Client: How does a minibinder cover a patch of greasy and aromatic side chains while accommodating the charges around it? That is the problem at this site on the transcription termination/antitermination protein NusG.

The target sequence is: MTKQWYVVHTYSGFEDKVKISIEDNARRRGFSDKIAQILIPSEKVVELKSGKKKETTKKFYPGYILIEMELDDETWHLVSSTPRVSGFVGGDKPAPLQQEEIDVIVQQIEEGPAIQVKTHFDRGDSVRIIDGAFANFNGFVDEIDEDHDKLRVMVTIFGRQTPVELNFLQVEKT

The starting binder is: SPLRAAIRAEFLRRARRLQRRFRRAMRRNGGGLPESLYRKFFLMFLIMLAQYRAMMQAAKEAQ

Predicted structure:
């Protein structure tokens, strides 16, 4: 099974302890191969103190962690039963996030190949999203996968462009 | 489906509210968009999106 990214709600201030607990329990139960990364949304802040650089880590959204894992009943229970975990966002059947979405948070940027594909959509076309969670957002076509009827659309979200994978049916030219 | 329409409408209301909060935060920050402000609001949107996707999938399976 493929590992995917999930959002887990924790008690604020316990993100690091929760991370350690999950890693430890996964090792004890033999699930270490199913749980890859646990990320706490944070940024590094560099301060000058007494003429020296001091690097500290500041959490920019307490109470949430991101876990790259294979999700099955056993791993779901391992995470959900961890002390100070409120649960997966989405409950019993959480939906994974796409890699492009996670890359924005962790400063990993996926670069697509430069491929020219002939469809009724062309690279650079202005589009409006008409269906799904990104409905009514605007963007432009970055890449086209004719074989799977998929588009990589650079969608403007909060003043910056974000790559989003969409089906041909979810967009229209503007 | 009335259920999926309700889920979508609630998500869109929350997304619009989040955008308004973002514009206010930018204004308080002098109109700038520092990386930390961007990441904070984008993560807030992703949390909403994860919940929305799960609810929509559950609604599809109930049909």

Consultant: The starting design meets it mostly with its second helix, which lies against the target's P41, F60, Y61 and I105 and forms salt bridges to E101, K93 and R160. All structures and outcomes here come from computation, not from experiment. Every edit is to the binder, and each candidate is compared with the running best.

Client: Would Q19M be predicted to help or hurt the interaction?

Consultant: Hurt. Binder Q19, in the first helix, only grazes the target's F137 and F158. Methionine might seem a natural partner for those rings, but the candidate has no reliable modelled pose. So faint an original contact does not explain the setback.

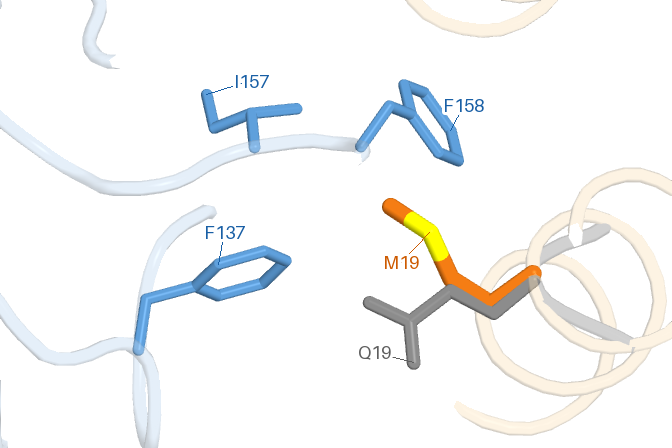
Q19M near target F137, I157 and F158, with the old side chain gray, the new one orange and target residues blue. Each close-up shows one of several predicted models, with close polar atoms joined by dashes; the text follows the consensus of the predictions, so the two can differ.

Client: Where do the predictions put L43E: stronger binder, weaker binder or no change?

Consultant: Weaker binder. In the second helix, binder L43 nestles among the target's P41, F60, Y61 and I105. With glutamate, no convincing complex emerges, probably because a carboxylate must shed water there without finding a positive partner.

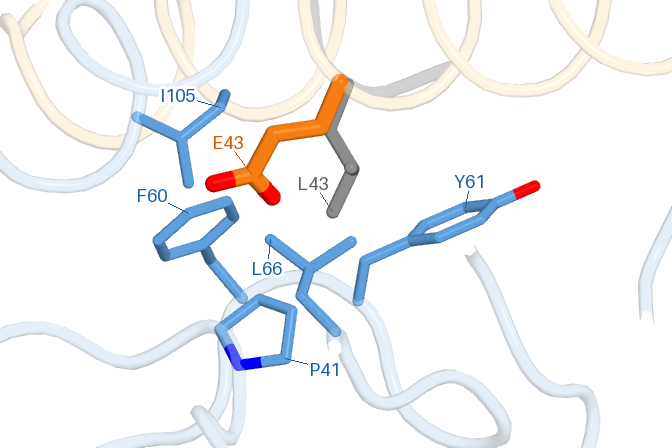
L43E among target P41, F60, Y61, L66 and I105.

Client: Does A54N weaken the predicted interaction?

Consultant: Yes, it does. Binder A54, further along that helix, rests against the target's loop at G90, and asparagine leaves the placement uncertain. A methyl group can approach glycine's backbone closely, so a larger, polar group may fit poorly.

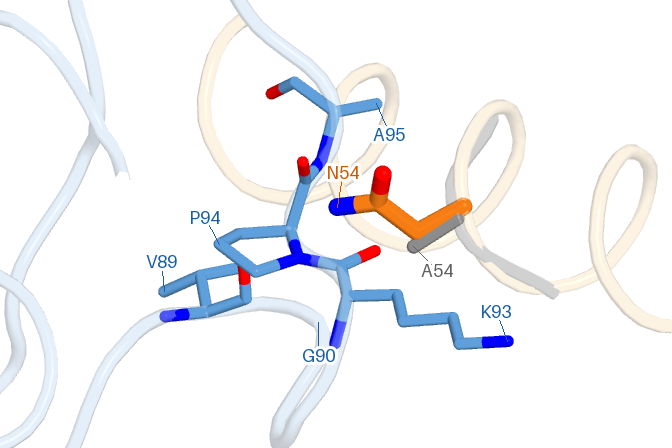
A54N beside target V89, G90 and K93.

Client: Is the binder expected to improve with K40R/A50Q/E61D?

Consultant: It appears not; predicted binding worsens, with no dependable pose. Binder K40 brushes the target's F60, A50 lies near its V7, V89, A95 and L97, and E61 pairs with its K93. Glutamine could crowd a nonpolar corner, or aspartate could fall short of the lysine, but the effects cannot be separated.

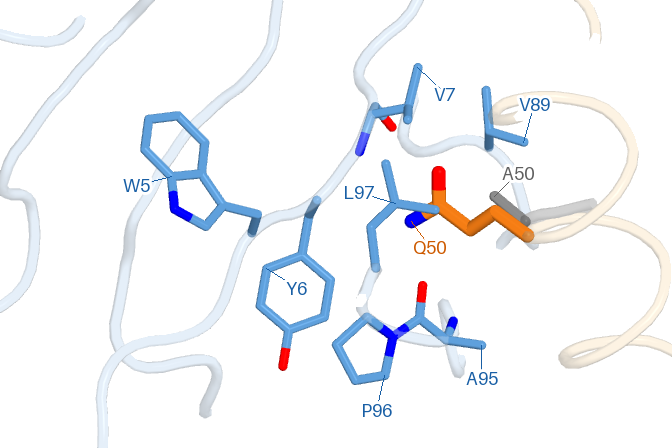
A50Q near target V7, V89, A95 and L97.

Client: Would M44L help or hurt, as modelled?

Consultant: Hurt. Binder M44 leans on the target's Y61, and with leucine the complex is poorly defined. Leucine is also nonpolar, though it branches earlier and bends less freely. Shape may matter, but the contacts do not settle it.

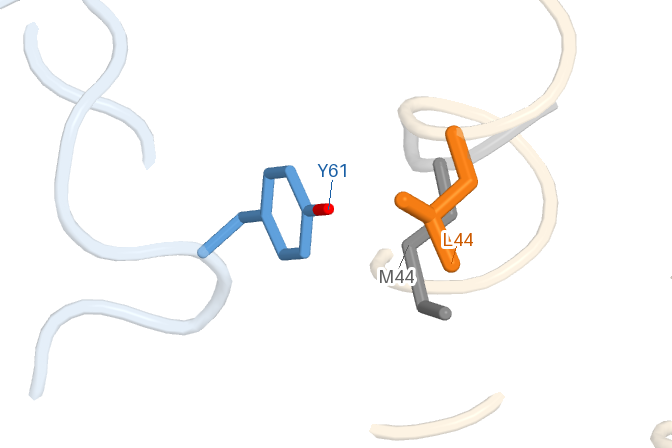
M44L next to target Y61.

Client: Sort S36L into a predicted bin: stronger, weaker or unchanged.

Consultant: Stronger, so it becomes the running best. Binder S36, early in the second helix, hardly reaches the target's E43, and leucine finds no lasting partner. Elsewhere, binder K40 gains a salt bridge to target E43 and packing against F60. Meanwhile, binder L43 loses target Y61, I47 loses V89, and Q51 gives up its hydrogen bond to the G90 backbone. The benefit looks indirect, perhaps because leucine favors a helix more than serine does.

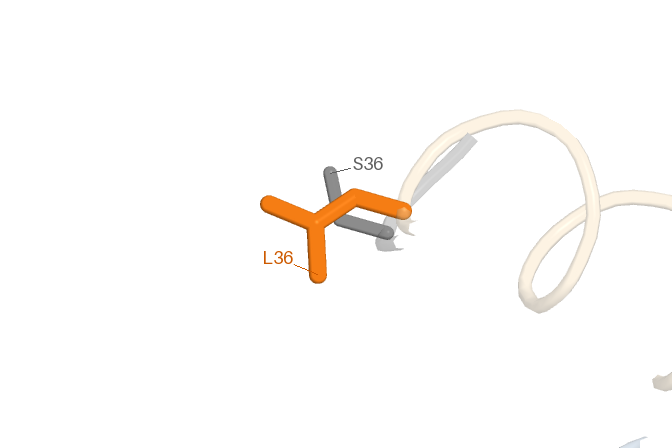
S36L, with no target residue close enough to be drawn.

Client: Does K40R/I47L/R53F weaken computed binding?

Consultant: Yes, greatly, and no trustworthy pose remains. In the running best, binder K40 and R53 form salt bridges to the target's E43 and E101, while I47 sits against its P41, Y61, Y64 and L66. Arginine keeps the first charge, phenylalanine erases the second, and leucine reshapes the packing. Any of these could contribute.

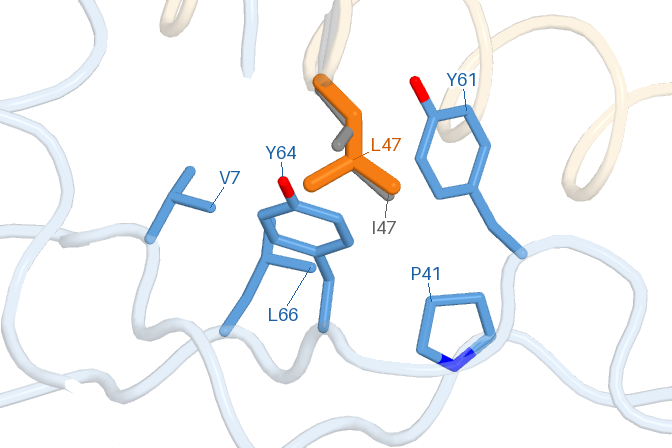
I47L among target P41, Y61, Y64 and L66.

Client: Do the predictions show an improvement with M44A/L46I/Q51A?

Consultant: It appears not; predicted binding is far worse, and the binder has no clear placement. Its M44 covers the target's F60 and Y61, L46 touches E101, and Q51 now hydrogen-bonds to Y61 and Y64. The alanines remove packing surface and a polar anchor, while isoleucine branches next to the helix backbone. No single edit can be blamed from this candidate.

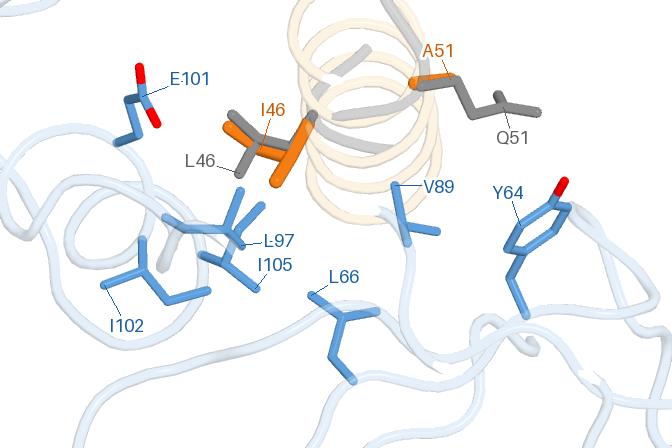
L46I and Q51A near target Y64, V89, L97, E101 and I105.

Client: Would K40G/F42Y/L43M be expected to help or hurt?

Consultant: Help, and this is the new running best, in a shifted pose. Binder F42 packs against the target's E101, V104, I105, I157, F158 and T162. Tyrosine keeps V104 and I105 and hydrogen-bonds to the E101 backbone, a bond that phenylalanine's ring cannot make. Binder M43 keeps target P41, L66 and I105, trading L39 and F60 for Y61. Glycine at binder position 40 surrenders the salt bridge to target E43.

Binder L36 now reaches the target's E43, K58 and F60, while binder Y38, M44 and L46 lose V104, F60 and E101, respectively. The hydroxyl and the flexible methionine plausibly suit this arrangement, but the credit belongs to the combination.

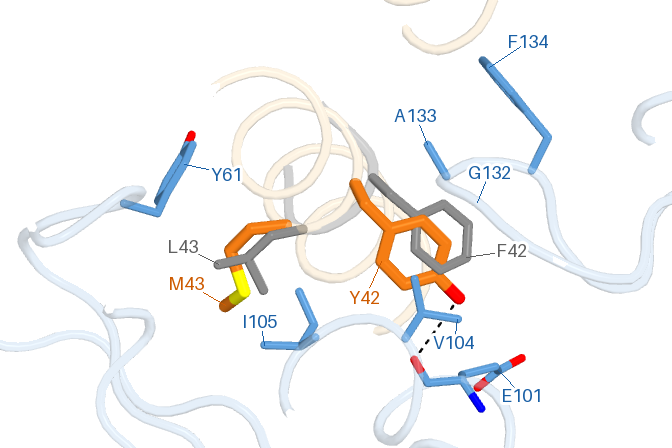
F42Y and L43M near target Y61, E101, V104 and I105.

Client: Is R39W/Y42L/A54S predicted to be stronger, weaker or unchanged?

Consultant: Much weaker, with no credible pose. Binder R39 pairs with the target's E43 and lies against F60, Y42 bonds to the E101 backbone, and A54 meets G90. Tryptophan cannot supply the charge, leucine lacks the hydroxyl, and serine adds polarity at a close contact. Their individual shares are unknown.

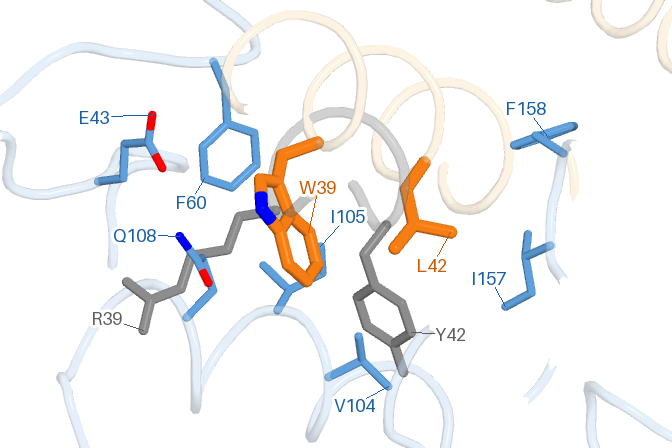
R39W and Y42L near target E43, F60, V104 and I105.

Client: Does E61K weaken the modelled interaction?

Consultant: Yes, sharply. Binder E61, near the end of the second helix, forms a salt bridge with the target's K93. Lysine instead puts like charges close together, and binder L36 also loses target K58. Exchanging attraction for repulsion is the likely cause.

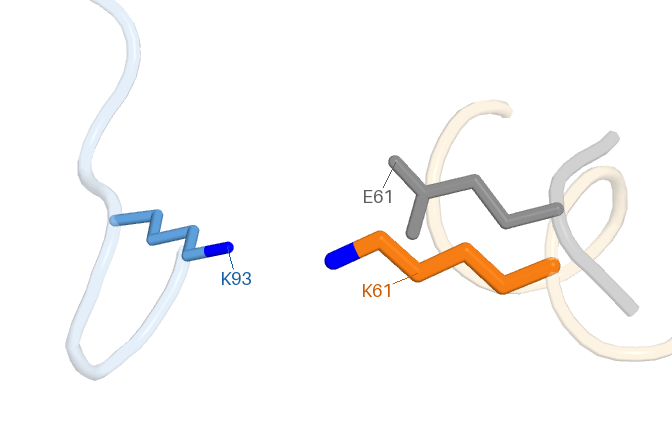
E61K beside target K93.

Client: Is predicted binding improved by Q51A alone?

Consultant: It appears not; it drops steeply, and the pose is unresolved. In the running best, binder Q51 is again hydrogen-bonded to the backbone of target G90. Alanine has neither the reach nor the amide for that, which suggests that this bond helps position the helix.

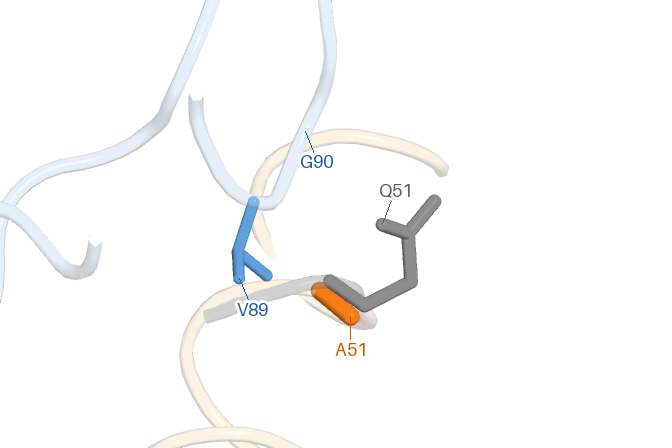
Q51A near target V89 and G90.

Client: Would I47D help or hurt in the predictions?

Consultant: Hurt, badly. Binder I47 fits against the target's Y61, Y64 and V89, whereas aspartate yields no reliable arrangement. It probably both underfills this hydrophobic patch and brings a charge that is costly to bury.

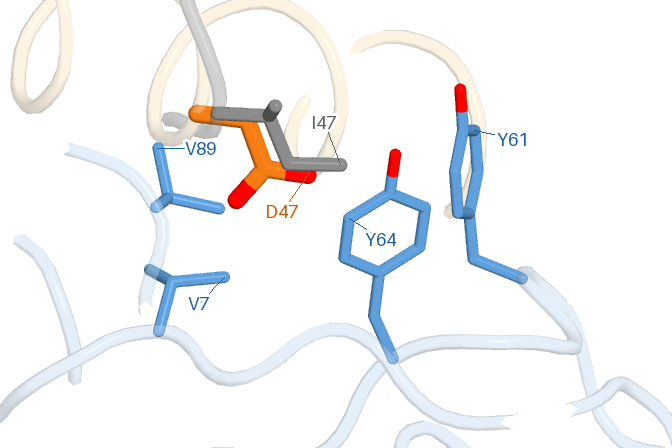
I47D among target V7, Y61, Y64 and V89.

Client: Which predicted bin takes F45Y: stronger, weaker or no change?

Consultant: Weaker, by a wide margin. Binder F45, in the second helix, packs against the target's F137, and with tyrosine the placement becomes doubtful. The extra hydroxyl may lack room or a hydrogen-bond partner in those nonpolar surroundings.

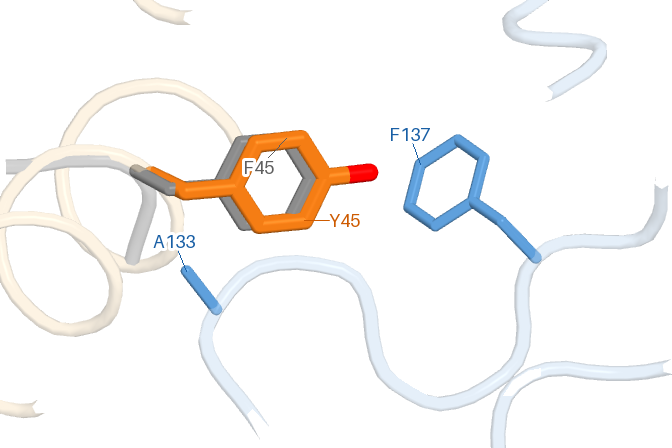
F45Y near target A133 and F137.

Client: Does F22Y weaken the expected interaction?

Consultant: Yes, severely, leaving no well-defined complex. Binder F22, in the first helix, has no consistent target contact in the running best, so the interface does not explain this. The hydroxyl might disturb the binder's own packing.

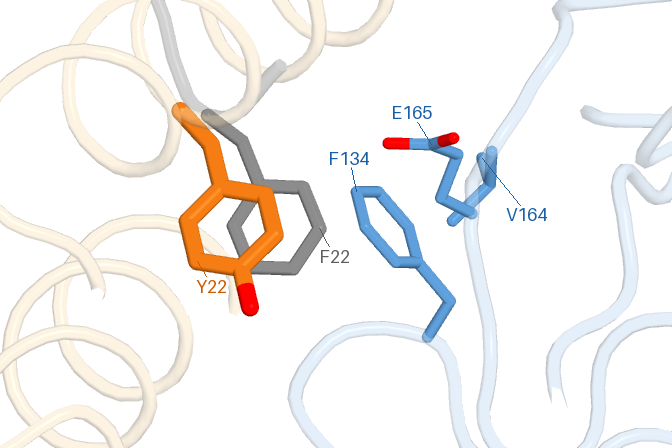
F22Y with target F134, V164 and E165.

Client: Is the binder improved by E35S, as computed?

Consultant: It appears so, and the edit joins the running best. Binder E35, at the start of the second helix, only skims the target's E43, while serine hydrogen-bonds to it. A neutral hydroxyl presumably suits that carboxylate better than another negative charge does.

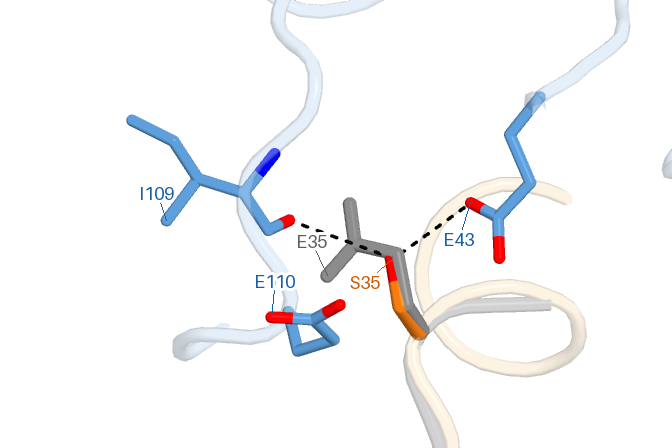
E35S near target E43, I109 and E110.

Client: Would M44E be predicted to help or hurt?

Consultant: Help, so it is carried forward. Binder M44 packs against the target's Y61, and glutamate does too, so the contacts leave the gain unexplained. Its unbranched stem may lie along the ring while the charge stays in water. That would fit the earlier setback with leucine, though that came on a different running best.

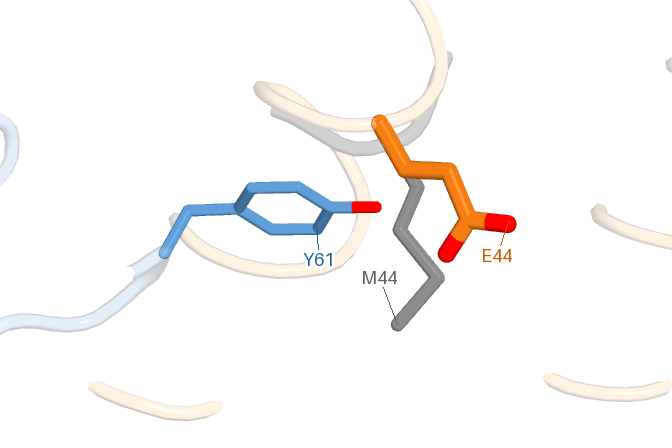
M44E against target Y61.

Client: Which design comes out best overall?

Consultant: The one carrying E35S/S36L/K40G/F42Y/L43M/M44E. It is predicted to bind far better than the start, and its modelled interface is well defined.

Its sequence is: SPLRAAIRAEFLRRARRLQRRFRRAMRRNGGGLPSLLYRGFYMEFLIMLAQYRAMMQAAKEAQ

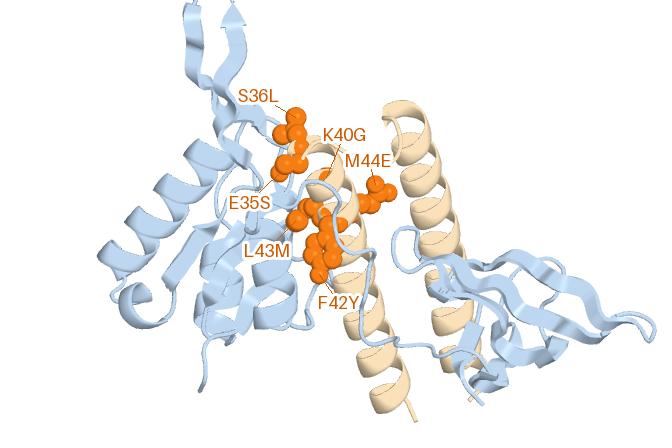
The whole final complex, with the target pale blue, the binder pale orange and the side chains that differ from the start as orange spheres.

Client: What does this target want from a binder?

Consultant: The predictions favor a helix with a nonpolar center and well-matched polar groups around it. Binder M43 and I47 cover the patch formed by the target's P41, F60, Y61, Y64, L66, V89 and I105. Binder L46 and L49 meet target L97, and the small A50 and A54 fit against V89 and G90. At the other end, binder L36 rests on target E43, K58 and F60.

Around that center, they favor hydrogen-bond donors at binder positions 35, 42 and 51, facing target E43 and the backbones of E101 and G90. Binder R39, R53 and E61 complement the charges of target E43, E101 and K93. The support for Y42, M43, R39 and R53 comes only from contacts and combined edits.

They argue against acids at binder positions 43 and 47, a positive charge at 61, alanine at 51, asparagine at 54, methionine at 19 and added hydroxyls on F22 or F45. Charge has to be judged by position, since glutamate is favored at binder position 44 and disfavored right beside it at 43.